# A nanobody at the surface of a hemerythrin-like protein

The surface covered by the nanobody in this study combined helical segments with a loop at the start of the target's chain, and mixed nonpolar side chains with polar and charged ones. It belonged to a hemerythrin-like metal-binding protein from Terriglobia.

Target sequence: MTDMPLFKWTKAHAVFVNEVDAQHQNLFRMADELHRAILGGADTARTLELLKALIAAAEDHFTYEERLMRASEYAAYPWHKQQHDTVRKRAAQFVPRIESGEGEAAILLLEFLSGWLKDHTSLTDRMLGAHLRNYYRLRSLAS

Starting nanobody: DVQLVESGGGLVQPGGSLRLSCAASESISNFFSLAWYRQGPGEQRELVAVIYKGKKPYYADSVKGRFTISRDNAKNMVYLLMSNLRPEDTAVYYCNRMRRGPWGQGTQVTVSS

Predicted structure:
């Protein structure tokens, strides 16, 4: 049993590619900020502001990873991009639910984010991290 | 369809303690969250404490340091240990999966001298 915060990046989340890990850390930090705002009773406008900022940061992160996947000819790119596209769609669907005042929307959002960040930093991005580290190693040897 | 039944409320003097219980109709071990809320007269229901699967609990600032939420997966129970109670803690207390389903009847806590 761990007494970890709901959204806290730890070494267990590392994929050992510096910039990817840095972007993951920022996403966890932003999710934590949103979580604390919801617990603190933030109104709809503040919740949306934080959610939209997180969506924008996630978009930048997905675009970054997708660029690396294409540049490194990552074989699982179509599958990995599909995981990103699912998250893009699901996260965007929370915006109108929160705008409409749906009573459970904020909590369902937190559940979604918790599951997504766990899944994203687990097998999915660990496979990408291993691929990228090998790709960079092979390019270094060839130069 | 999970039923959550609250109990353990009562009349207590300021500074006193109570332990509220929440019995679940099925296993709670896989629930993402379990929370206590309260609603005072004429007020909106507010979050008091939440416990997430495998994570530390969180508390409203008004109760931090005085209340402790816990869960017992073997007994399918969630608890709220309330200490150093104040008149402003007077409310009906509800257990819920973070507003995910039907609310129970709640349990009344009254703090009065």
């Amino acid at each position: 049993m761990t007494d970890m915060p709901l959204f806290k990046w730890t070494k267990a989340h590392a994929v050992f590619v510096n910039e990817v890990d840095a972007q993951h850390q920022n996403l966890f930090r932003m999710a934590d900020e949103l979580h604390r705002a919801i617990l603190g009773g933030a109104d709809t406008a503040r919740t949306l502001e934080l959610l939209k900022a997180l969506i924008a940061a996630a978009e930048d992160h997905f675009t970054y990873e997708e660029r690396l996947m294409r540049a490194s000819e990552y074989a699982a790119y179509p599958w990995h991009k599909q995981q990103h596209d699912t998250v893009r769609k699901r996260a965007a669907q929370f915006v109108p639910r929160i705008e409409s005042g749906e009573g459970e929307a904020a909590i369902l959002l937190l559940e979604f984010l918790s599951g997504w960040l766990k899944d994203h930093t687990s097998l999915t991005d660990r496979m990408l991290g291993a691929h990228l580290r090998n790709y960079y190693r092979l390019r270094s040897l060839a130069s | 369809d999970v039923q959550l039944v609250e109990s353990g409320g009562g009349l207590v003097q300021p500074g006193g303690s109570l332990r509220l219980s929440c019995a679940a109709s099925e296993s709670i071990s896989n629930f993402f969250s379990l929370a206590w809320y309260r609603q005072g007269p004429g007020e909106q229901r507010e979050l008091v404490a939440v416990i997430y699967k495998g994570k530390k609990p969180y508390y409203a600032d008004s109760v931090k340091g005085r209340f402790t939420i816990s869960r017992d997966n073997a007994k399918n129970m969630v608890y709220l240990l309330m200490s150093n109670l104040r008149p402003e803690d007077t409310a009906v207390y509800y257990c819920n999966r973070m507003r995910r389903g039907p609310w129970g009847q709640g349990t009344q806590v009254t703090v009065s001298s």

No binding was measured; every structure and outcome here was computed. Numbering runs sequentially along each chain and follows no antibody scheme. All changes were made in the binder, each time on the running best.

In the starting binder, F32 of CDR1 lay against target L6, L110, E111 and S114, and M98 of CDR3 met target I107. CDR2 ran alongside the target's N-terminal loop, with a hydrogen bond between the backbones of binder K56 and target M4.

## Y52F+M98Y+R100K

In CDR2, Y52 touched target L6 and hydrogen-bonded to target H35. In CDR3, M98 met target I107, while R100 grazed target E104 and L108. This candidate was predicted to bind far more weakly than the starting design, and no reliable pose emerged. Loss of the hydrogen-bonding hydroxyl at 52 or crowding at 98 could have been responsible.

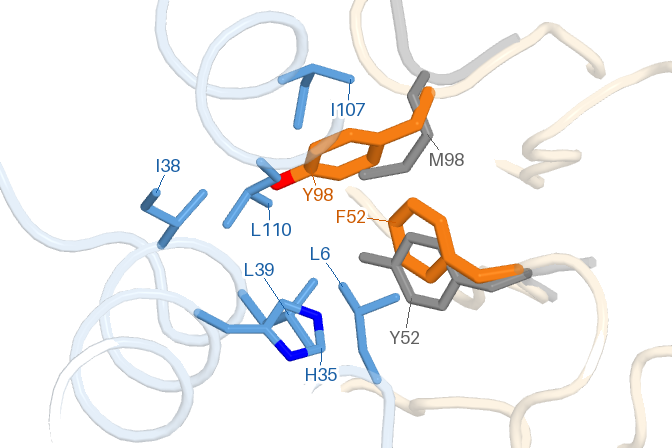
Y52F and M98Y overlaid on the earlier pose, with old side chains gray, new ones orange and target residues, including L6, H35 and I107, blue. Only one of the repeated predictions is pictured each time, with dashes for its possible hydrogen bonds; only those that persist from model to model count as bonds in the text.

## G54R+Y58W

Within CDR2, G54 brushed target T2, while Y58 rested on target H35 and L39 and hydrogen-bonded to the backbone of target L6. According to the structural model, the pair greatly decreased binding. The binder could not be placed reliably, perhaps because the larger indole fitted poorly in the tyrosine's site.

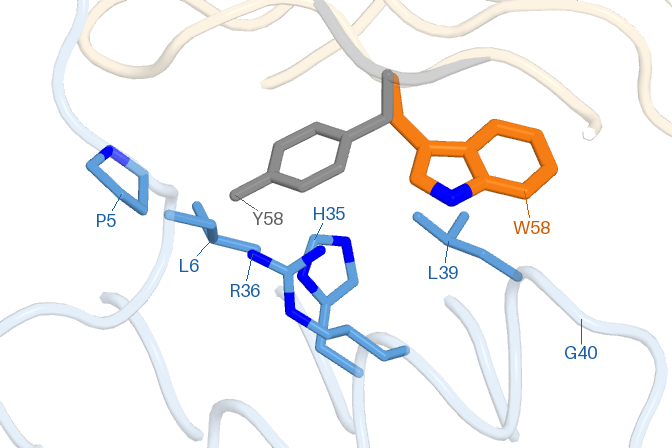
Y58W overlaid on the earlier pose, near target L6, H35 and L39.

## S33L

S33, in CDR1, had no steady partner on the target. The S33L mutant was expected to bind far more avidly, and it became the running best.

The leucine itself only grazed target L110, but the pose shifted. Binder R97 gained a salt bridge to target E104, framework Y37 hydrogen-bonded to the backbone of target L39, and binder Y58 reached target M4. Binder K55 left target M4, and binder K56 lost both its backbone bond and its contact with target D3. The larger nonpolar side chain probably acted by reseating the binder.

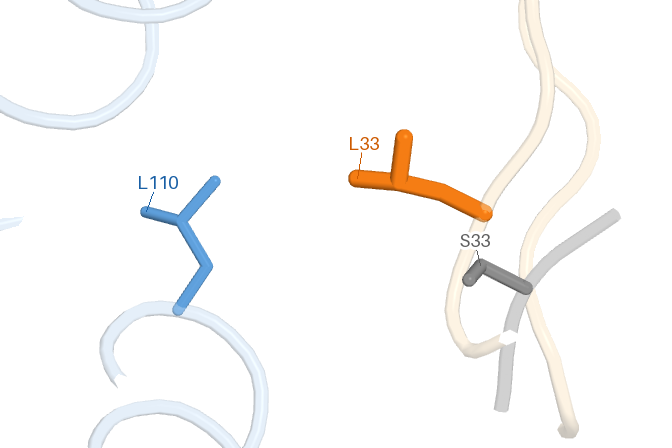
S33L beside target L110.

## Y58L

Binder Y58 now lay against target M4 and P5. With leucine there, the candidate was predicted to bind far more weakly than the running best. No dependable pose remained, suggesting that a branched aliphatic group could not replace a flat ring against this loop.

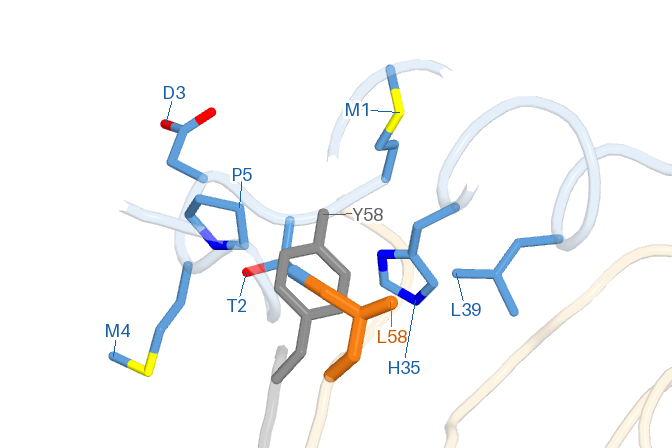
Y58L with target M1 through P5, H35 and L39.

## R100F

R100 of CDR3 rested on target G41. In the model, R100F sharply decreased binding, although the phenylalanine contacted target G103, E104 and I107. Those contacts did not explain the loss; removing a positive charge near acidic target E104 may have contributed.

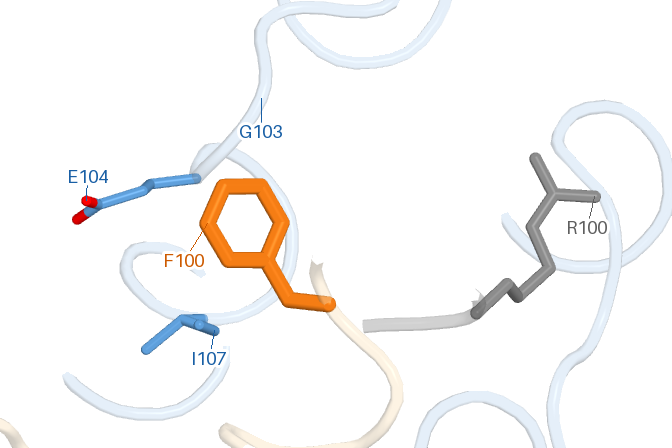
R100F near target G103, E104 and I107, with the old binder overlaid on the new pose.

## Y58W+R99K+R100K

Binder Y58 touched target M4 and P5, R99 skimmed target G103, and R100 met target G41. The triple mutant was expected to bind more avidly than the running best and replaced it.

W58 kept the tyrosine's partners, added target M1 and hydrogen-bonded to the backbone of target D3. K99 settled against target G40 and G41, while K100 brushed target G103. The broad indole and its NH donor plausibly suited the loop, though the lysines may have shared the credit. Unlike the earlier Y58W, this one came after the pose had shifted.

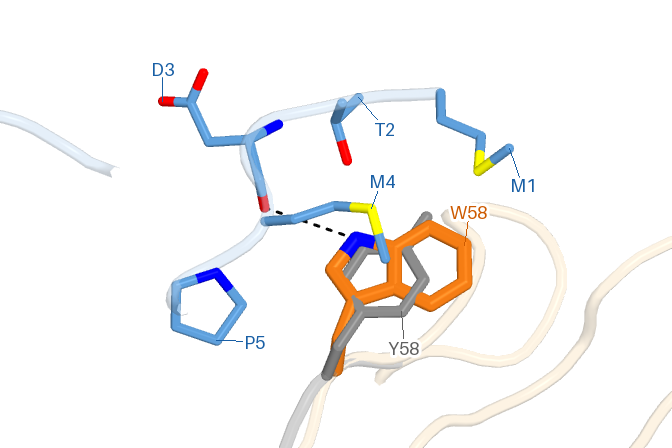
Y58W beside target M1 through P5.

## Y52N+K99R

Binder Y52 contacted target P5 and L6 and hydrogen-bonded to target H35; K99 lay on target G40 and G41. This candidate was computed to bind far more weakly than the running best and had no trustworthy pose. Asparagine was probably too short to span the tyrosine's site, although its effect was not isolated.

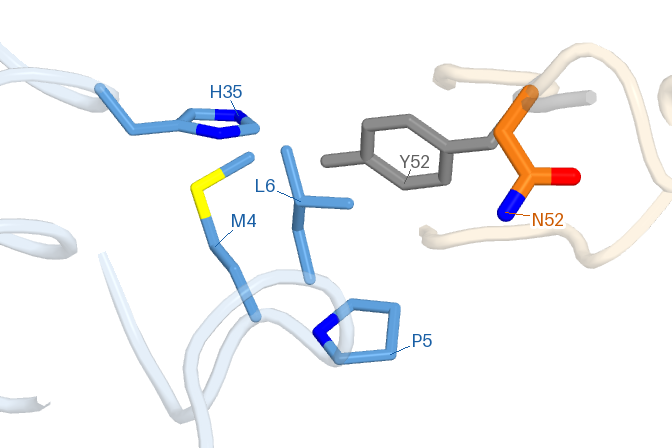
Y52N overlaid on the earlier pose, near target P5, L6 and H35.

## K55G+R97H

K55 of CDR2 touched target L6, and R97 of CDR3 paired with target E104. According to the model, these changes greatly decreased binding and left the placement uncertain. Histidine, short and mostly neutral, would be unlikely to sustain the salt bridge, and glycine may have loosened CDR2.

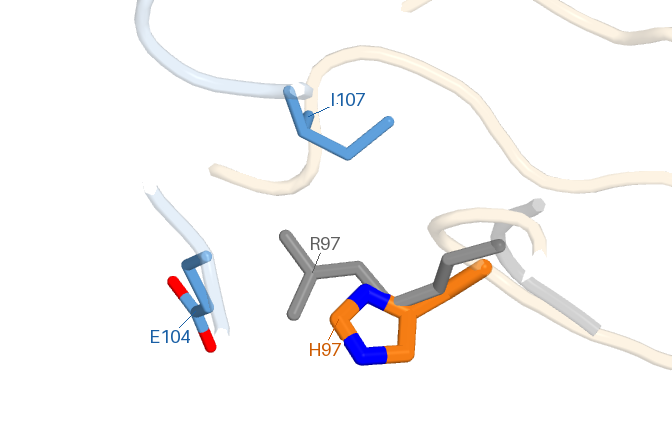
R97H overlaid on the earlier pose, near target E104 and I107.

## F32W+Y52R

Binder F32 sat against target L6, L110 and E111, and Y52 against target P5, L6 and H35. The mutant was expected to bind far less avidly than the running best. No credible pose was found, possibly because extra bulk and a new charge both arrived around nonpolar target L6.

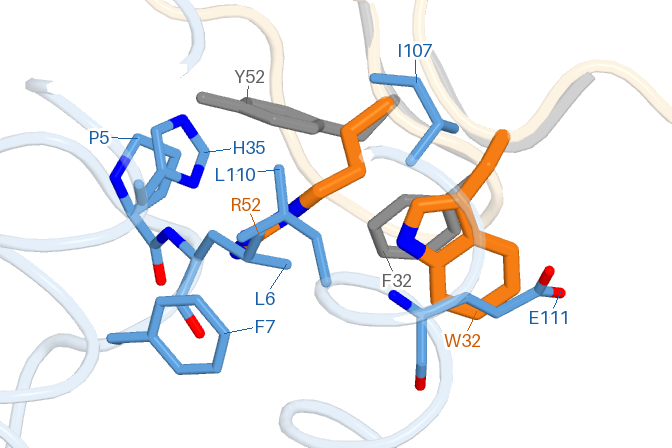
F32W and Y52R overlaid on the earlier pose, near target L6, H35 and L110.

## K55M

Binder K55 leaned on target L6. The methionine candidate was predicted to bind about as strongly as the running best and was not kept. M55 touched target P5 and L6, binder K56 gained target P5, and framework D61 lost target T2. The lysine's charge therefore seemed dispensable.

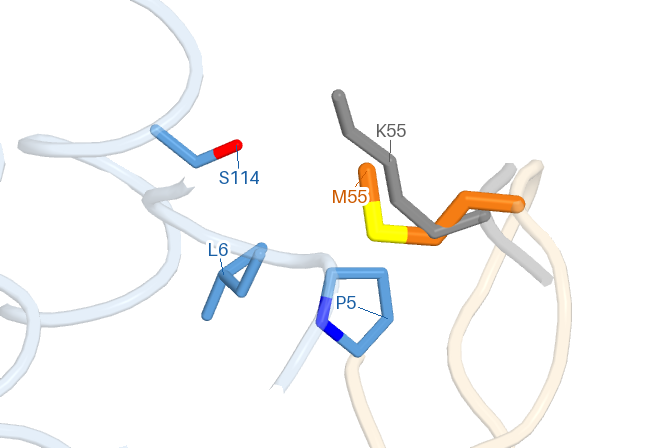
K55M with target P5, L6 and S114.

## F32L+K55G+W58Y

Binder F32 touched target L6, L110 and E111, K55 met target L6, and W58 covered target M1, M4 and P5. Modelled binding fell steeply, with no reliable pose. All three side chains became smaller, so lost packing was a likely cause.

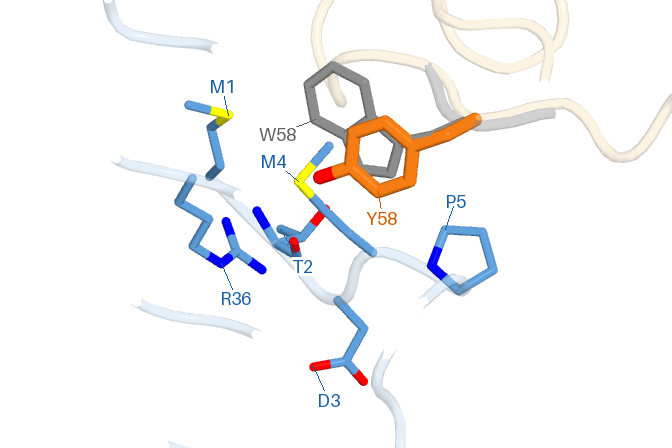
W58Y overlaid on the earlier pose, near target M1 through P5 and R36.

## F32Y

This change added a hydroxyl to the binder ring lying on target L6, L110 and E111. The mutant was expected to bind far less avidly than the running best.

Y32 gained target I107 and a hydrogen bond to target S114 but left target L6. Binder Y52 and K55 also lost their packing against that leucine, although W58 reached it and both K55 and W58 gained hydrogen bonds to the target backbone. The new bonds apparently did not repay the disturbed nonpolar packing.

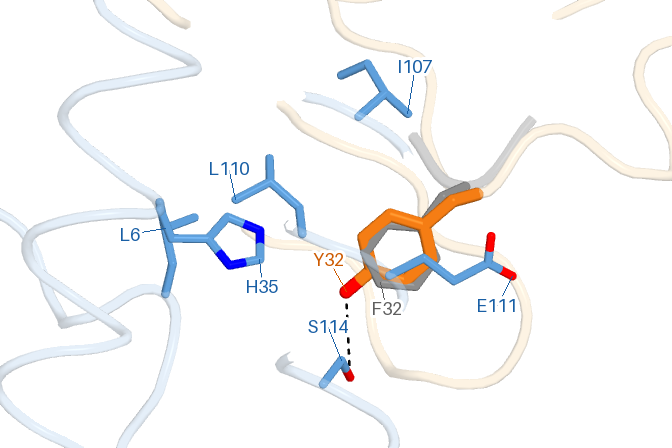
F32Y among target L6, I107, L110, E111 and S114.

## F32K+W58Y+R97H

Binder F32 contacted target L6, L110 and E111, W58 covered the target's N-terminus, and R97 paired with target E104. This candidate was predicted to bind far more weakly than the running best and could not be positioned with confidence. Packing and charge pairing may have suffered together.

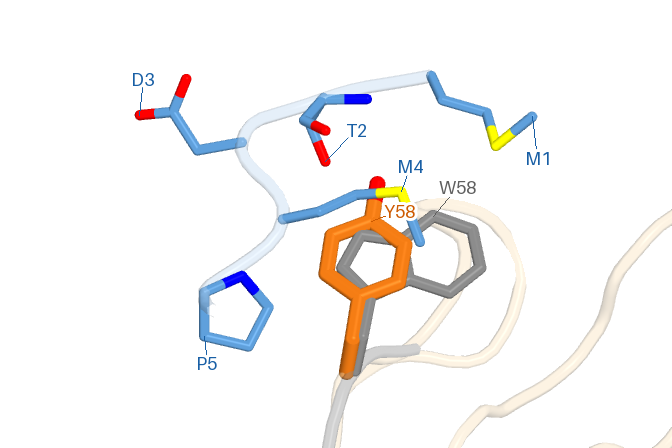
W58Y overlaid on the earlier pose, beside target M1 through P5.

## V50I+Y52D+R97Y

V50 of CDR2 touched target L39, Y52 spanned target P5, L6 and H35, and R97 bridged to target E104. In the model, the combination greatly decreased binding and gave no dependable pose. A carboxylate beside nonpolar residues and the loss of the cation at 97 were plausible causes; the conservative V50I could not be judged separately.

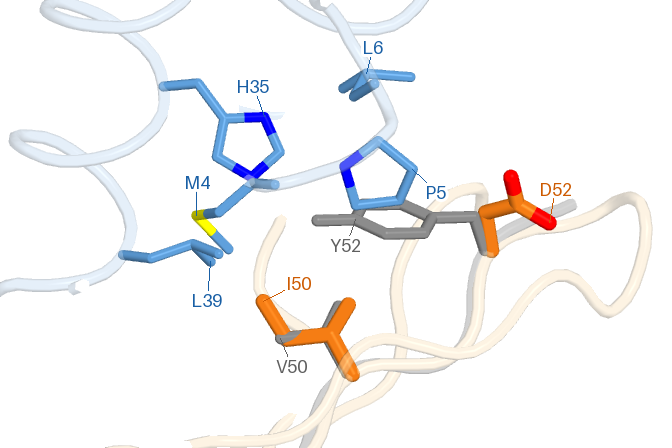
V50I and Y52D overlaid on the earlier pose, near target L6, H35 and L39.

## F32R

Binder F32 lay against target L6, L110 and acidic E111. The arginine mutant was expected to bind far less avidly than the running best, and its pose was unresolved. Despite the nearby glutamate, the site appeared to prefer a nonpolar ring.

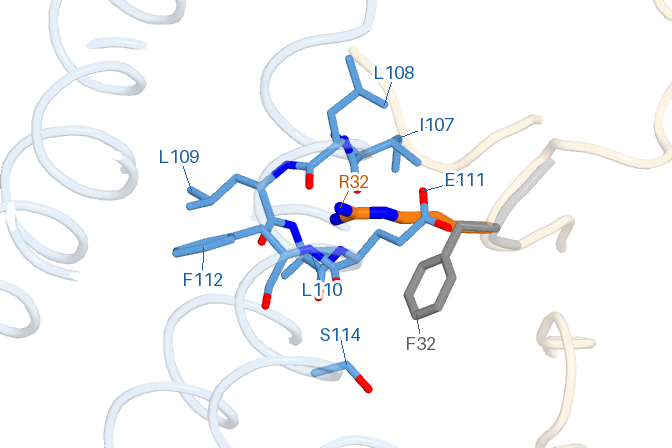
F32R overlaid on the earlier pose, near target I107, L110, E111 and S114.

## R97K+K99R

Binder R97 formed the salt bridge with target E104, and K99 touched target G40 and G41. This candidate was predicted to bind about as strongly as the running best, which was retained. K97 preserved the bridge, R99 contacted target E104, and binder D61 lost target T2. Either cation seemed adequate at 97.

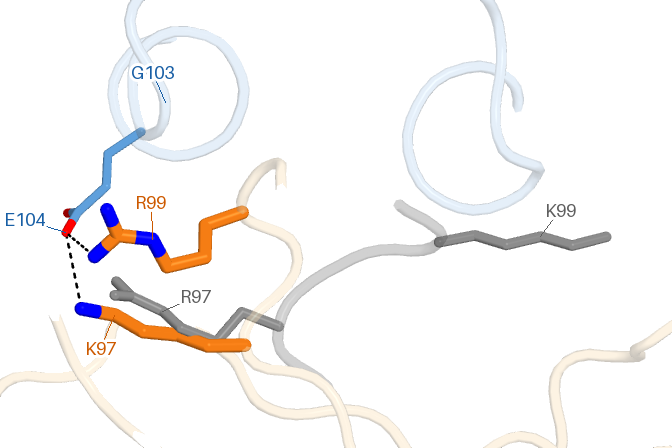
R97K and K99R near target G103 and E104, with the old binder overlaid on the new pose.

## G54R+M98L

Binder G54 had no steady contact, while M98 rested on target I38 and I107. According to the model, the pair increased binding, and it was carried forward.

L98 met target L39, which binder L33 released, and binder K55 gained target P5. R54 made no lasting contact. Repacking around the branched leucine was a plausible explanation, but an indirect effect of the arginine could not be excluded.

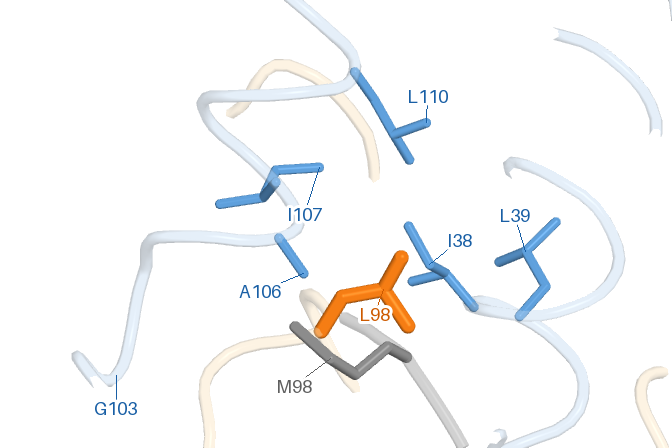
M98L among target I38, L39, I107 and L110.

## F32Y+L33Y+L98Y

Binder F32 now touched target L6, I107, L110, E111 and S114, L33 met target I107, and L98 met target L39. The mutant was expected to bind far less avidly than the running best and yielded no reliable pose. Three tyrosines were probably too bulky and polar for this patch.

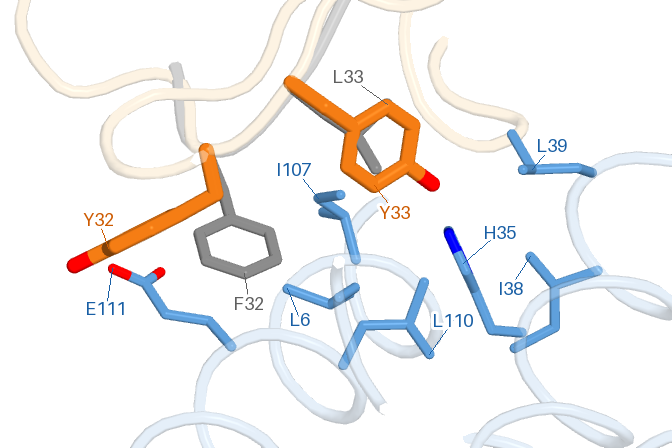
F32Y and L33Y overlaid on the earlier pose, near target L6, L39, I107 and L110.

## S33L+G54R+Y58W+M98L+R99K+R100K

The overall best design carried these changes. It had a confidently modelled interface and was predicted to bind far more strongly than the starting nanobody.

Final sequence: DVQLVESGGGLVQPGGSLRLSCAASESISNFFLLAWYRQGPGEQRELVAVIYKRKKPWYADSVKGRFTISRDNAKNMVYLLMSNLRPEDTAVYYCNRLKKGPWGQGTQVTVSS

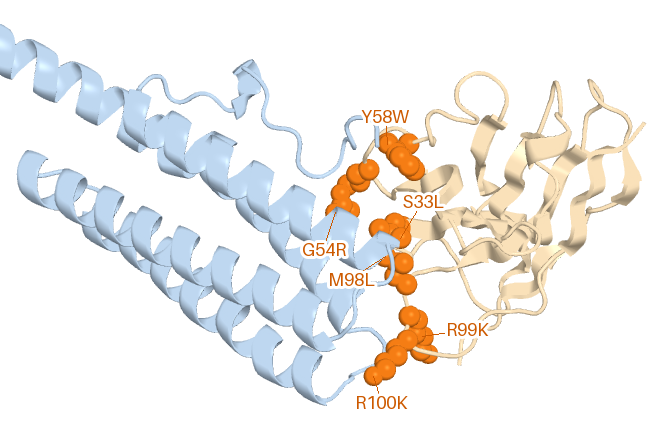
The whole final complex, with the target pale blue, the binder pale orange and side chains that differ from the start as orange spheres.

The predictions favored aromatic side chains at three binder positions: phenylalanine at 32 between target L6 and the helix bearing L110, tyrosine at 52 against target P5 and L6 with a hydrogen bond to target H35, and tryptophan at 58 over the target's N-terminus, where it finally hydrogen-bonded to target T2. Leucine at 33 gave the only large predicted gain, apparently by setting the pose. Around target L39, the favored design gathered nonpolar L47, V50 and L98, with Y37 bonding to the target backbone. Target E104 appeared to call for arginine or lysine at 97, with cations nearby at 99 and 100.

The predictions disfavored a hydroxyl or positive charge at 32, leucine at 58 and phenylalanine at 100. Every candidate that replaced Y52 or put a neutral residue at 97 also fared poorly, although each carried other changes. Added contacts alone did not ensure stronger predicted binding: the favored designs kept both the packing around target L6 and the charge pairing at target E104.